The target is the effector-associated constant component EACC1 from Pseudonocardiaceae.

Target sequence: MIGKVWLLAQNEVHVAVVSDDHVLDSRSLLTALHDDDLRGLTPTLQRGDLDPENLGIVDEVIRMTVNPEVGAALAGALTTWLTTRRRAIRLRVKRRGKELELEAGSPRDAARIMDQIKDFLDEE

Starting binder sequence: SKLDQFRRFARAMIRALGNPRLRARLRAEAERLGEEIRSLPDPDARERAMKRAQRRLFEIVADELDRDDRD

The predicted pose of the binder on its target:
């Protein structure tokens, strides 16, 4: 039986921050995700490959493994972080070849964004 | 449990905040809301209370950020 093992291996999530200072913002988000209550995520910061057509661009991506026990807490942390920056920031969340892009217009968007992330993480 | 889920959510949410005063305020409110959830005997009531508590925490953050220009 390999179905459960496949789901765990496929629960890798990548988060990229798109902002005017994505290096600083990625480090801020990584710090928020390094928490004892999110310990199962094992978030690591990784540099994206340079695109030869976009010289000098270095993207940072937060890689983590999400299990059902911490999915809601992760969604809460991402939502809170995004909606409290007070700057134009987008998050790109990738899982299983699918991508969710999030942008908050105000802190009042938090409940909607929370639901979007939870639904995305629960997709099969 | 629903209480454990709420407490984990609240701590992760609070960790993501940058404002120390807001973190302290949310920590206090999350403790109060957690006790409210604990006091309920019915699993469905606890589920509803947890969802209300999550929304309440987000509302506090939004209200505080709207007051950022306090005179």
């Amino acid at each position: 039986m390999i179905g459960k093992v496949w789901l765990l291996a496929q629960n890798e999530v990548h988060v990229a921050v798109v902002s005017d200072d994505h290096v600083l913002d990625s480090r801020s988000l990584l710090t928020a995700l390094h928490d004892d209550d999110l310990r199962g995520l094992t978030p690591t910061l990784q540099r994206g490959d340079l695109d030869p057509e976009n010289l000098g661009i270095v993207d940072e991506v937060i890689r983590m493994t999400v299990n059902p026990e911490v999915g809601a807490a992760l969604a809460g942390a991402l939502t809170t972080w995004l909606t409290t920056r007070r700057r134009a920031i987008r998050l790109r969340v990738k899982r299983r070849g699918k991508e969710l892009e999030l942008e908050a217009g105000s802190p009042r968007d938090a409940a909607r964004i929370m639901d979007q992330i939870k639904d995305f993480l629960d997709e099969e | 449990s629903k209480l454990d889920q709420f407490r984990r959510f609240a701590r992760a949410m609070i960790r993501a905040l940058g404002n120390p005063r807001l973190r302290a305020r949310l920590r206090a409110e999350a403790e109060r809301l957690g006790e409210e959830i604990r006091s309920l005997p019915d699993p469905d009531a606890r589920e509803r209370a947890m969802k209300r508590a999550q929304r309440r925490l987000f509302e506090i953050v939004a209200d505080e950020l709207d007051r950022d220009d306090r005179d």

Every structure here is predicted, and every binding outcome is computed from those structures rather than measured.

## Design 1

Q: Are the binder mutations F to N at position 9 and D to V at position 66 predicted to strengthen or weaken binding?

A: Predicted to weaken it, so the starting binder remains the parent. Its F9 rests against target G76 and M114, and its D66 pairs with target R108. The variant cannot be placed reliably, and either mutation could be responsible.

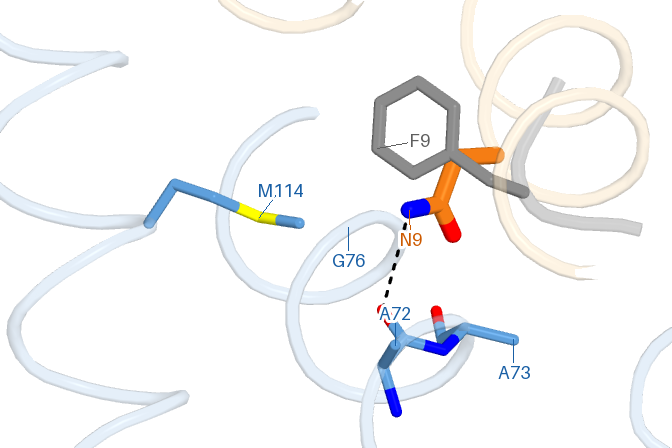
F to N at position 9, with the old side chain gray, the new one orange, and target A72, A73, G76 and M114 blue. Only one of the repeated predictions is pictured each time, with dashes for its possible hydrogen bonds; the text counts only contacts that most of the models share.

## Design 2

Q: How does F to L at position 58 look for binding?

A: Promising: predicted binding improves, and this becomes the parent. On the binder's third helix, leucine keeps phenylalanine's contacts with target A110 and M114 but leaves T79. A smaller hydrophobic side chain may fit more comfortably here.

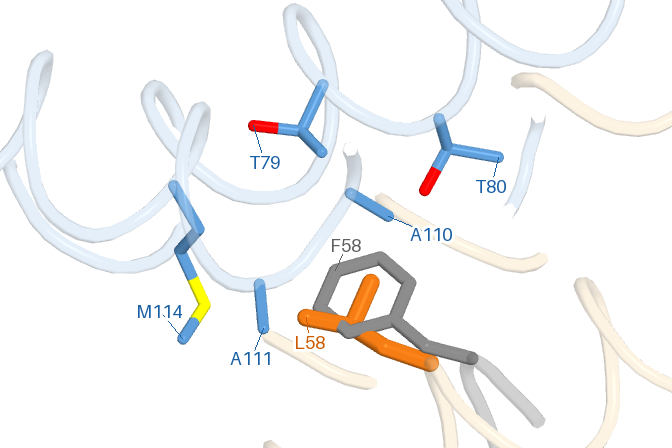
F to L at position 58, beside target T79, A110 and M114.

## Design 3

Q: Are R to H at position 8 and A to K at position 12 enhancing, neutral or detrimental for affinity?

A: Strongly detrimental in the prediction, so the parent stays. On its first helix, R8 only grazes the target, while A12 sits against target L38 and A73. Lysine may be too large there, but the variant has no dependable pose and neither mutation is tested alone.

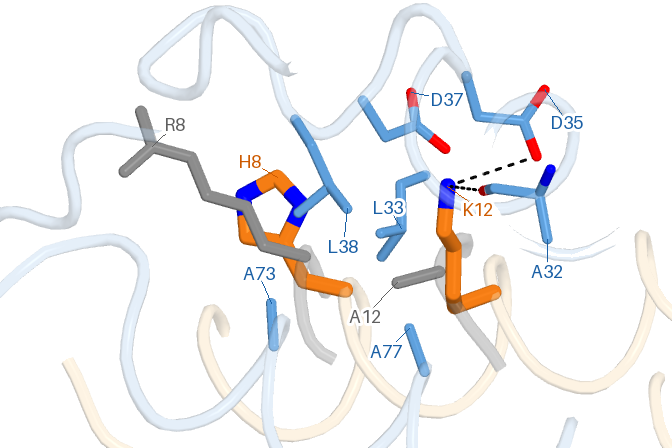
A to K at position 12 and R to H at position 8, near target D37, L38 and A73.

## Design 4

Q: Do L to F at position 58, A to E at position 62 and L to D at position 65 make the binder stickier?

A: No, it is predicted to be far less sticky and is dropped. Binder E62 and D65 form salt bridges with target R108 and R86, respectively, but position 65 loses its packing against target T84 and its backbone hydrogen bond to R86. The new charge pairs may not repay those losses and the reversal of the helpful mutation at 58.

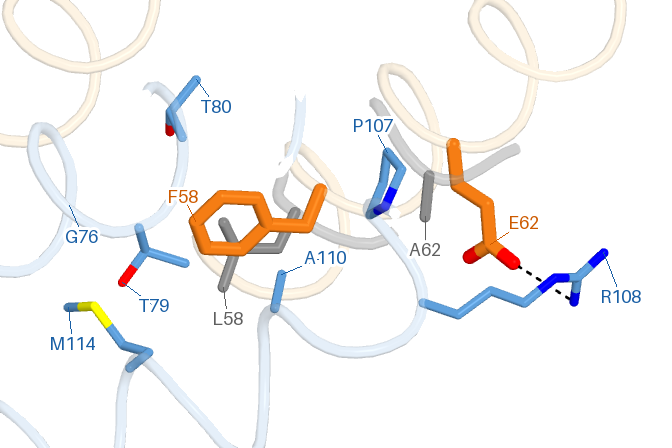
L to F at position 58 and A to E at position 62, near target T79, P107 and R108.

## Design 5

Q: Should we expect G to D at position 18 to strengthen or weaken binding?

A: It is predicted to strengthen binding and is carried forward. The binder's loop glycine has no steady partner, whereas aspartate forms a salt bridge with target R85, a plausible source of the gain.

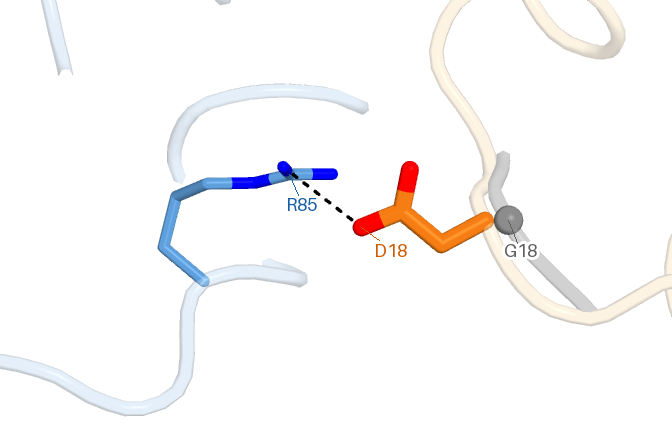
G to D at position 18, beside target R85.

## Design 6

Q: What is the outlook for A to Y at position 62?

A: Poor; predicted binding deteriorates, and alanine stays. Alanine touches target P107 and R108, tyrosine only P107, and binder D63 loses its salt bridge to R108. The ring may sit awkwardly among this parent's side chains.

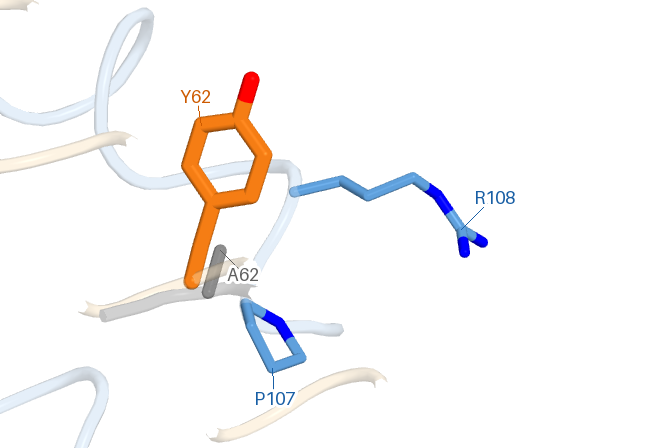
A to Y at position 62, beside target P107 and R108.

## Design 7

Q: How would you classify R to Y at position 8, A to G at position 12 and D to Q at position 71: enhancing, neutral or detrimental?

A: Enhancing for predicted affinity, and all three join the parent. Binder Y8 lies against target L38, E69 and A73, G12 makes only light contact, and binder F9 gains target A72 and A75. Glycine may let the helix settle closer, though the credit cannot be divided. Position 71 has no steady contact either way, and binder A16 and D18 lose their bonds to target R85.

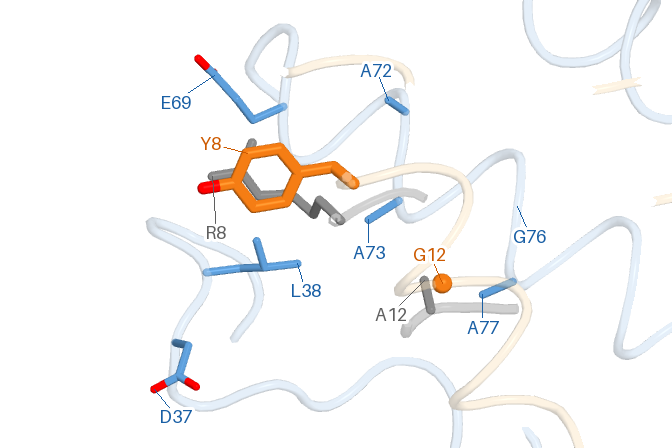
R to Y at position 8 and A to G at position 12, near target L38, E69 and A73.

## Design 8

Q: Does G to S at position 12 make the binder stickier?

A: No, it is modelled as much less sticky, so glycine stays. Serine presses against target A73, while binder Y8 loses target E69 and binder F9 loses target A72. Even a small side chain seems to wedge these helices apart.

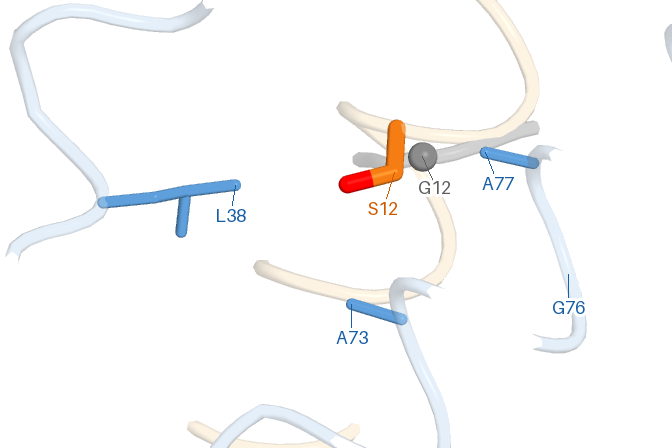
G to S at position 12, beside target A73, G76 and A77.

## Design 9

Q: Would L to Y at position 17 with D to N at position 66 strengthen or weaken binding?

A: The pair is predicted to weaken it greatly and is discarded. In the parent, L17 touches target T80 and D66 pairs with target R108. Crowding or lost charge could matter, but no reliable pose emerges to tell us.

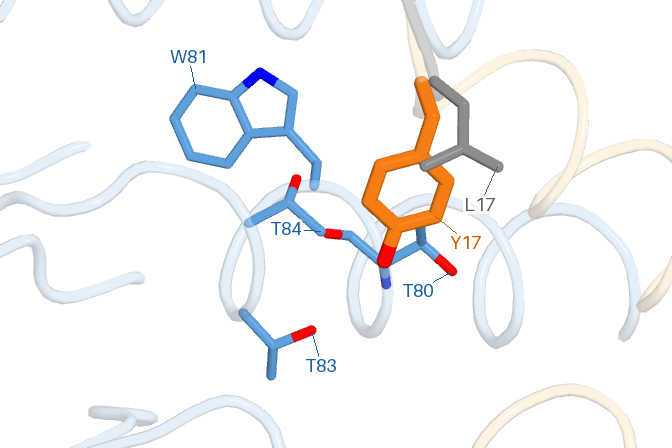
L to Y at position 17, overlaid on the parent's pose near target T80, W81 and T84.

## Design 10

Q: How do Y to E at position 8, F to M at position 9 and L to A at position 58 look?

A: Poor; computed binding declines, and the parent stands. Binder E8 and A58 only brush the target, and M9 keeps target A72 and M114 but loses A75 and G76. Thinner hydrophobic packing across both helices is a likely cause.

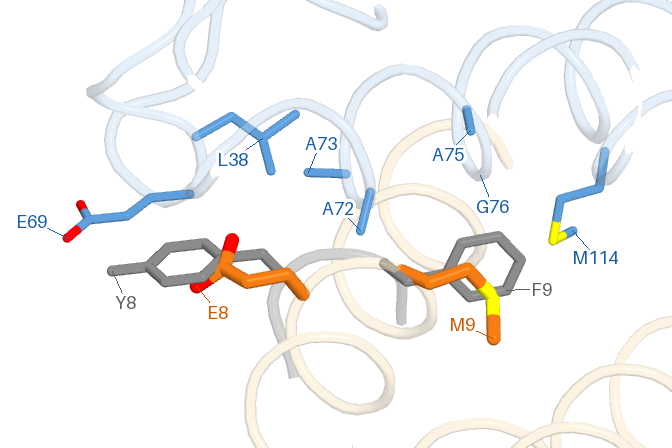
F to M at position 9 and Y to E at position 8, near target E69, A72 and M114.

## Design 11

Q: Is E to M at position 59 enhancing, neutral or detrimental?

A: Neutral for predicted affinity, and not kept. Glutamate scarcely reaches target R108 and methionine finds no steady partner, so little seems to be at stake.

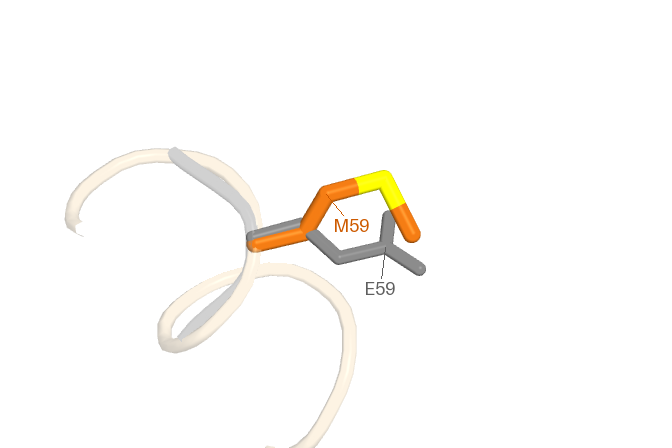
E to M at position 59, with no target residue close enough to draw.

## Design 12

Q: Do F to Q at position 9 and R to N at position 15 make the binder stickier?

A: No, about equally sticky by prediction, so the parent stays. Binder Q9 retains target A72 and M114, while N15 hydrogen-bonds to target D35 in place of arginine's bond to the H34 backbone. The ring at 9 may be dispensable, or the mutations may offset each other.

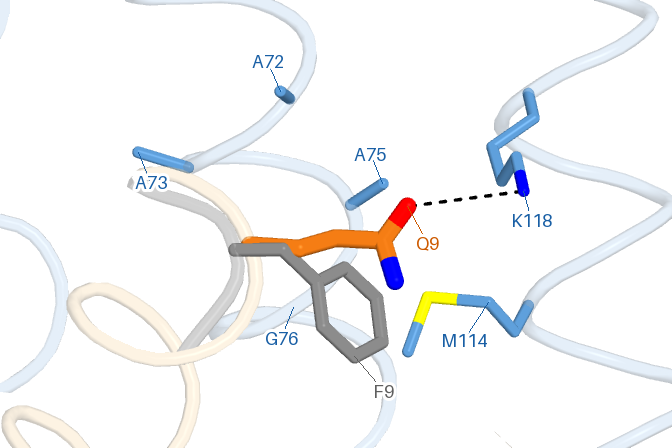
F to Q at position 9, near target A72, G76 and M114.

## Design 13

Q: Are R to F at position 55 and A to G at position 62 expected to strengthen or weaken binding?

A: Neither; predicted binding holds about level, and the parent remains. Binder position 55 trades a salt bridge with target D115 for packing against A111 and M114. Binder G62 just skims target P107, and binder D66 releases target R108. Gains and losses may cancel.

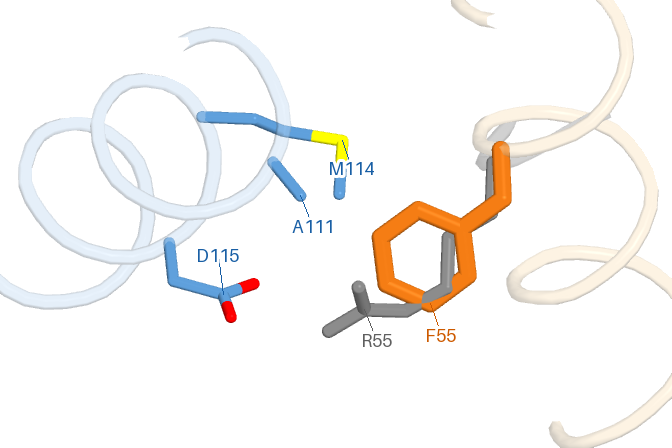
R to F at position 55, beside target A111, M114 and D115.

## Design 14

Q: How does R to K at position 15 look for binding?

A: Unremarkable: predicted binding is essentially unchanged, and arginine stays. Both positively charged residues hydrogen-bond to the backbone of target H34, which probably explains the tie.

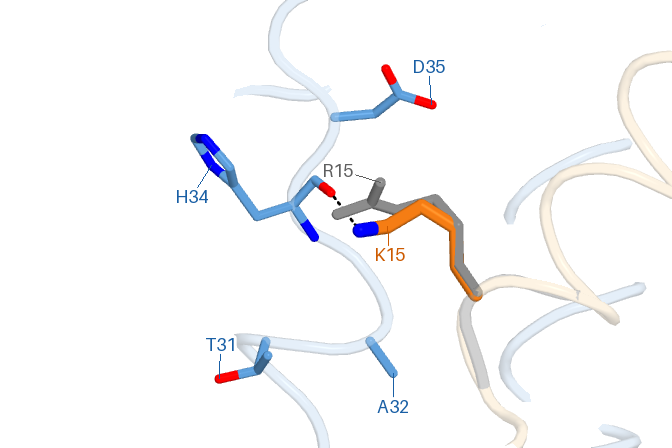
R to K at position 15, beside target H34 and D35.

## Design 15

Q: Are D to R at position 4 and R to N at position 15 enhancing, neutral or detrimental?

A: Enhancing for computed affinity, and both are carried forward. Binder D4 puts a negative charge near target E69, whereas R4 makes a salt bridge with it. Binder N15 touches target A32 and hydrogen-bonds to D35. Turning repulsion into attraction probably helps, though neither mutation is isolated.

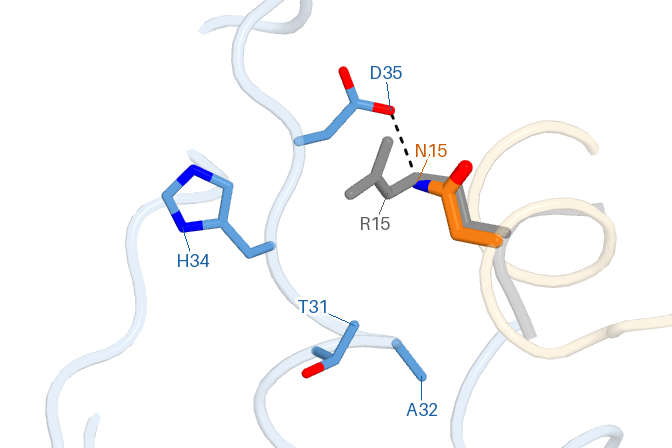
R to N at position 15, near target A32, H34 and D35.

## Design 16

Q: Does R to Q at position 55 make the binder stickier?

A: No, it is predicted to be about as sticky, and is not adopted. In this parent R55 has no steady partner, and glutamine only grazes target A111 and M114.

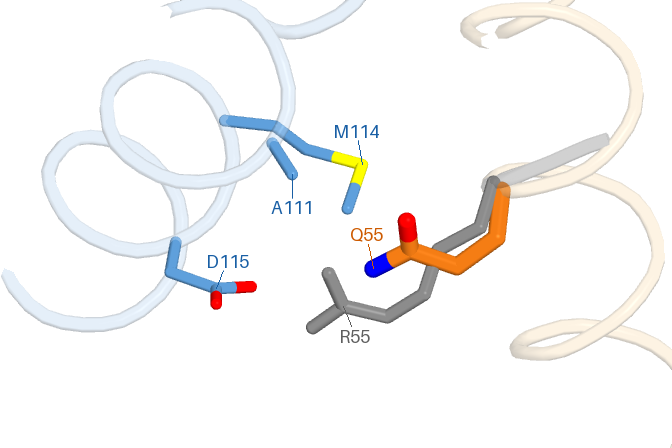
R to Q at position 55, beside target A111, M114 and D115.

## Design 17

Q: Do A to Y at position 62, D to E at position 63 and D to W at position 68 strengthen or weaken binding?

A: Neither; predicted binding stays about the same, and the parent is retained. Binder Y62 touches target P107 and R108, while E63 and W68 find no steady partner. Binder positions 63 and 66 both lose salt bridges to R108, and the contacts do not explain why this costs so little.

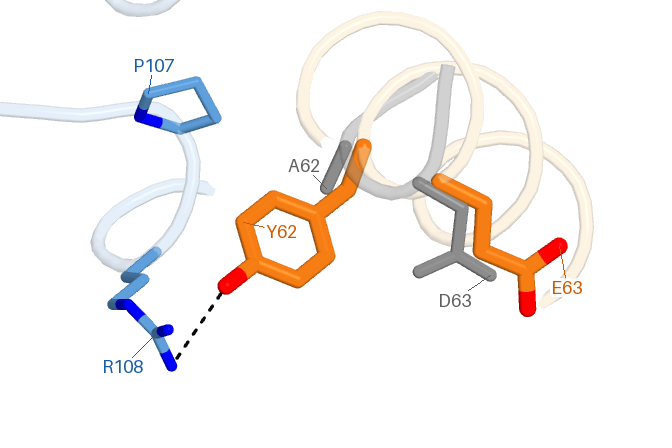
A to Y at position 62 and D to E at position 63, beside target P107 and R108.

## What the target wants

The best overall is design 15, predicted to bind far better than the start. It carries the new residues R4, Y8, G12, N15, D18, L58 and Q71.

Final sequence: SKLRQFRYFARGMINALDNPRLRARLRAEAERLGEEIRSLPDPDARERAMKRAQRRLLEIVADELDRDDRQ

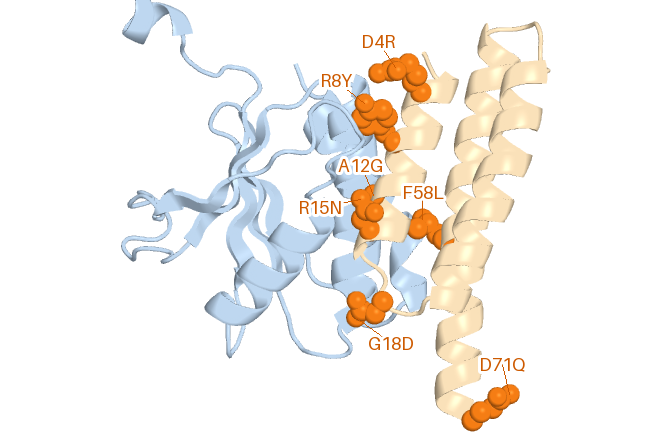
The final complex, with the target pale blue, the binder pale orange, and side chains that differ from the start as orange spheres.

The predictions favor a close hydrophobic fit along the binder's first helix, with Y8, F9, M13 and A16 against the target stretch from E69 to W81, and glycine at 12. On the third helix, they favor leucine over phenylalanine at 58, facing target A110 and M114, and they retain binder A62 and L65 around target P107.

Around this core, they favor complementary polar residues: arginine at 4 for target E69, together with asparagine at 15 for target D35. Aspartate at 18 helps when introduced, although its salt bridge does not persist. Binder positions 55 and 59 tolerate the mutations tried.

The clearest thing to avoid is serine in place of glycine at 12. Lysine at 12, tyrosine at 17 and aspartate at 65 also accompany large predicted losses, though only in combinations, and tyrosine at 62 hurts when introduced alone.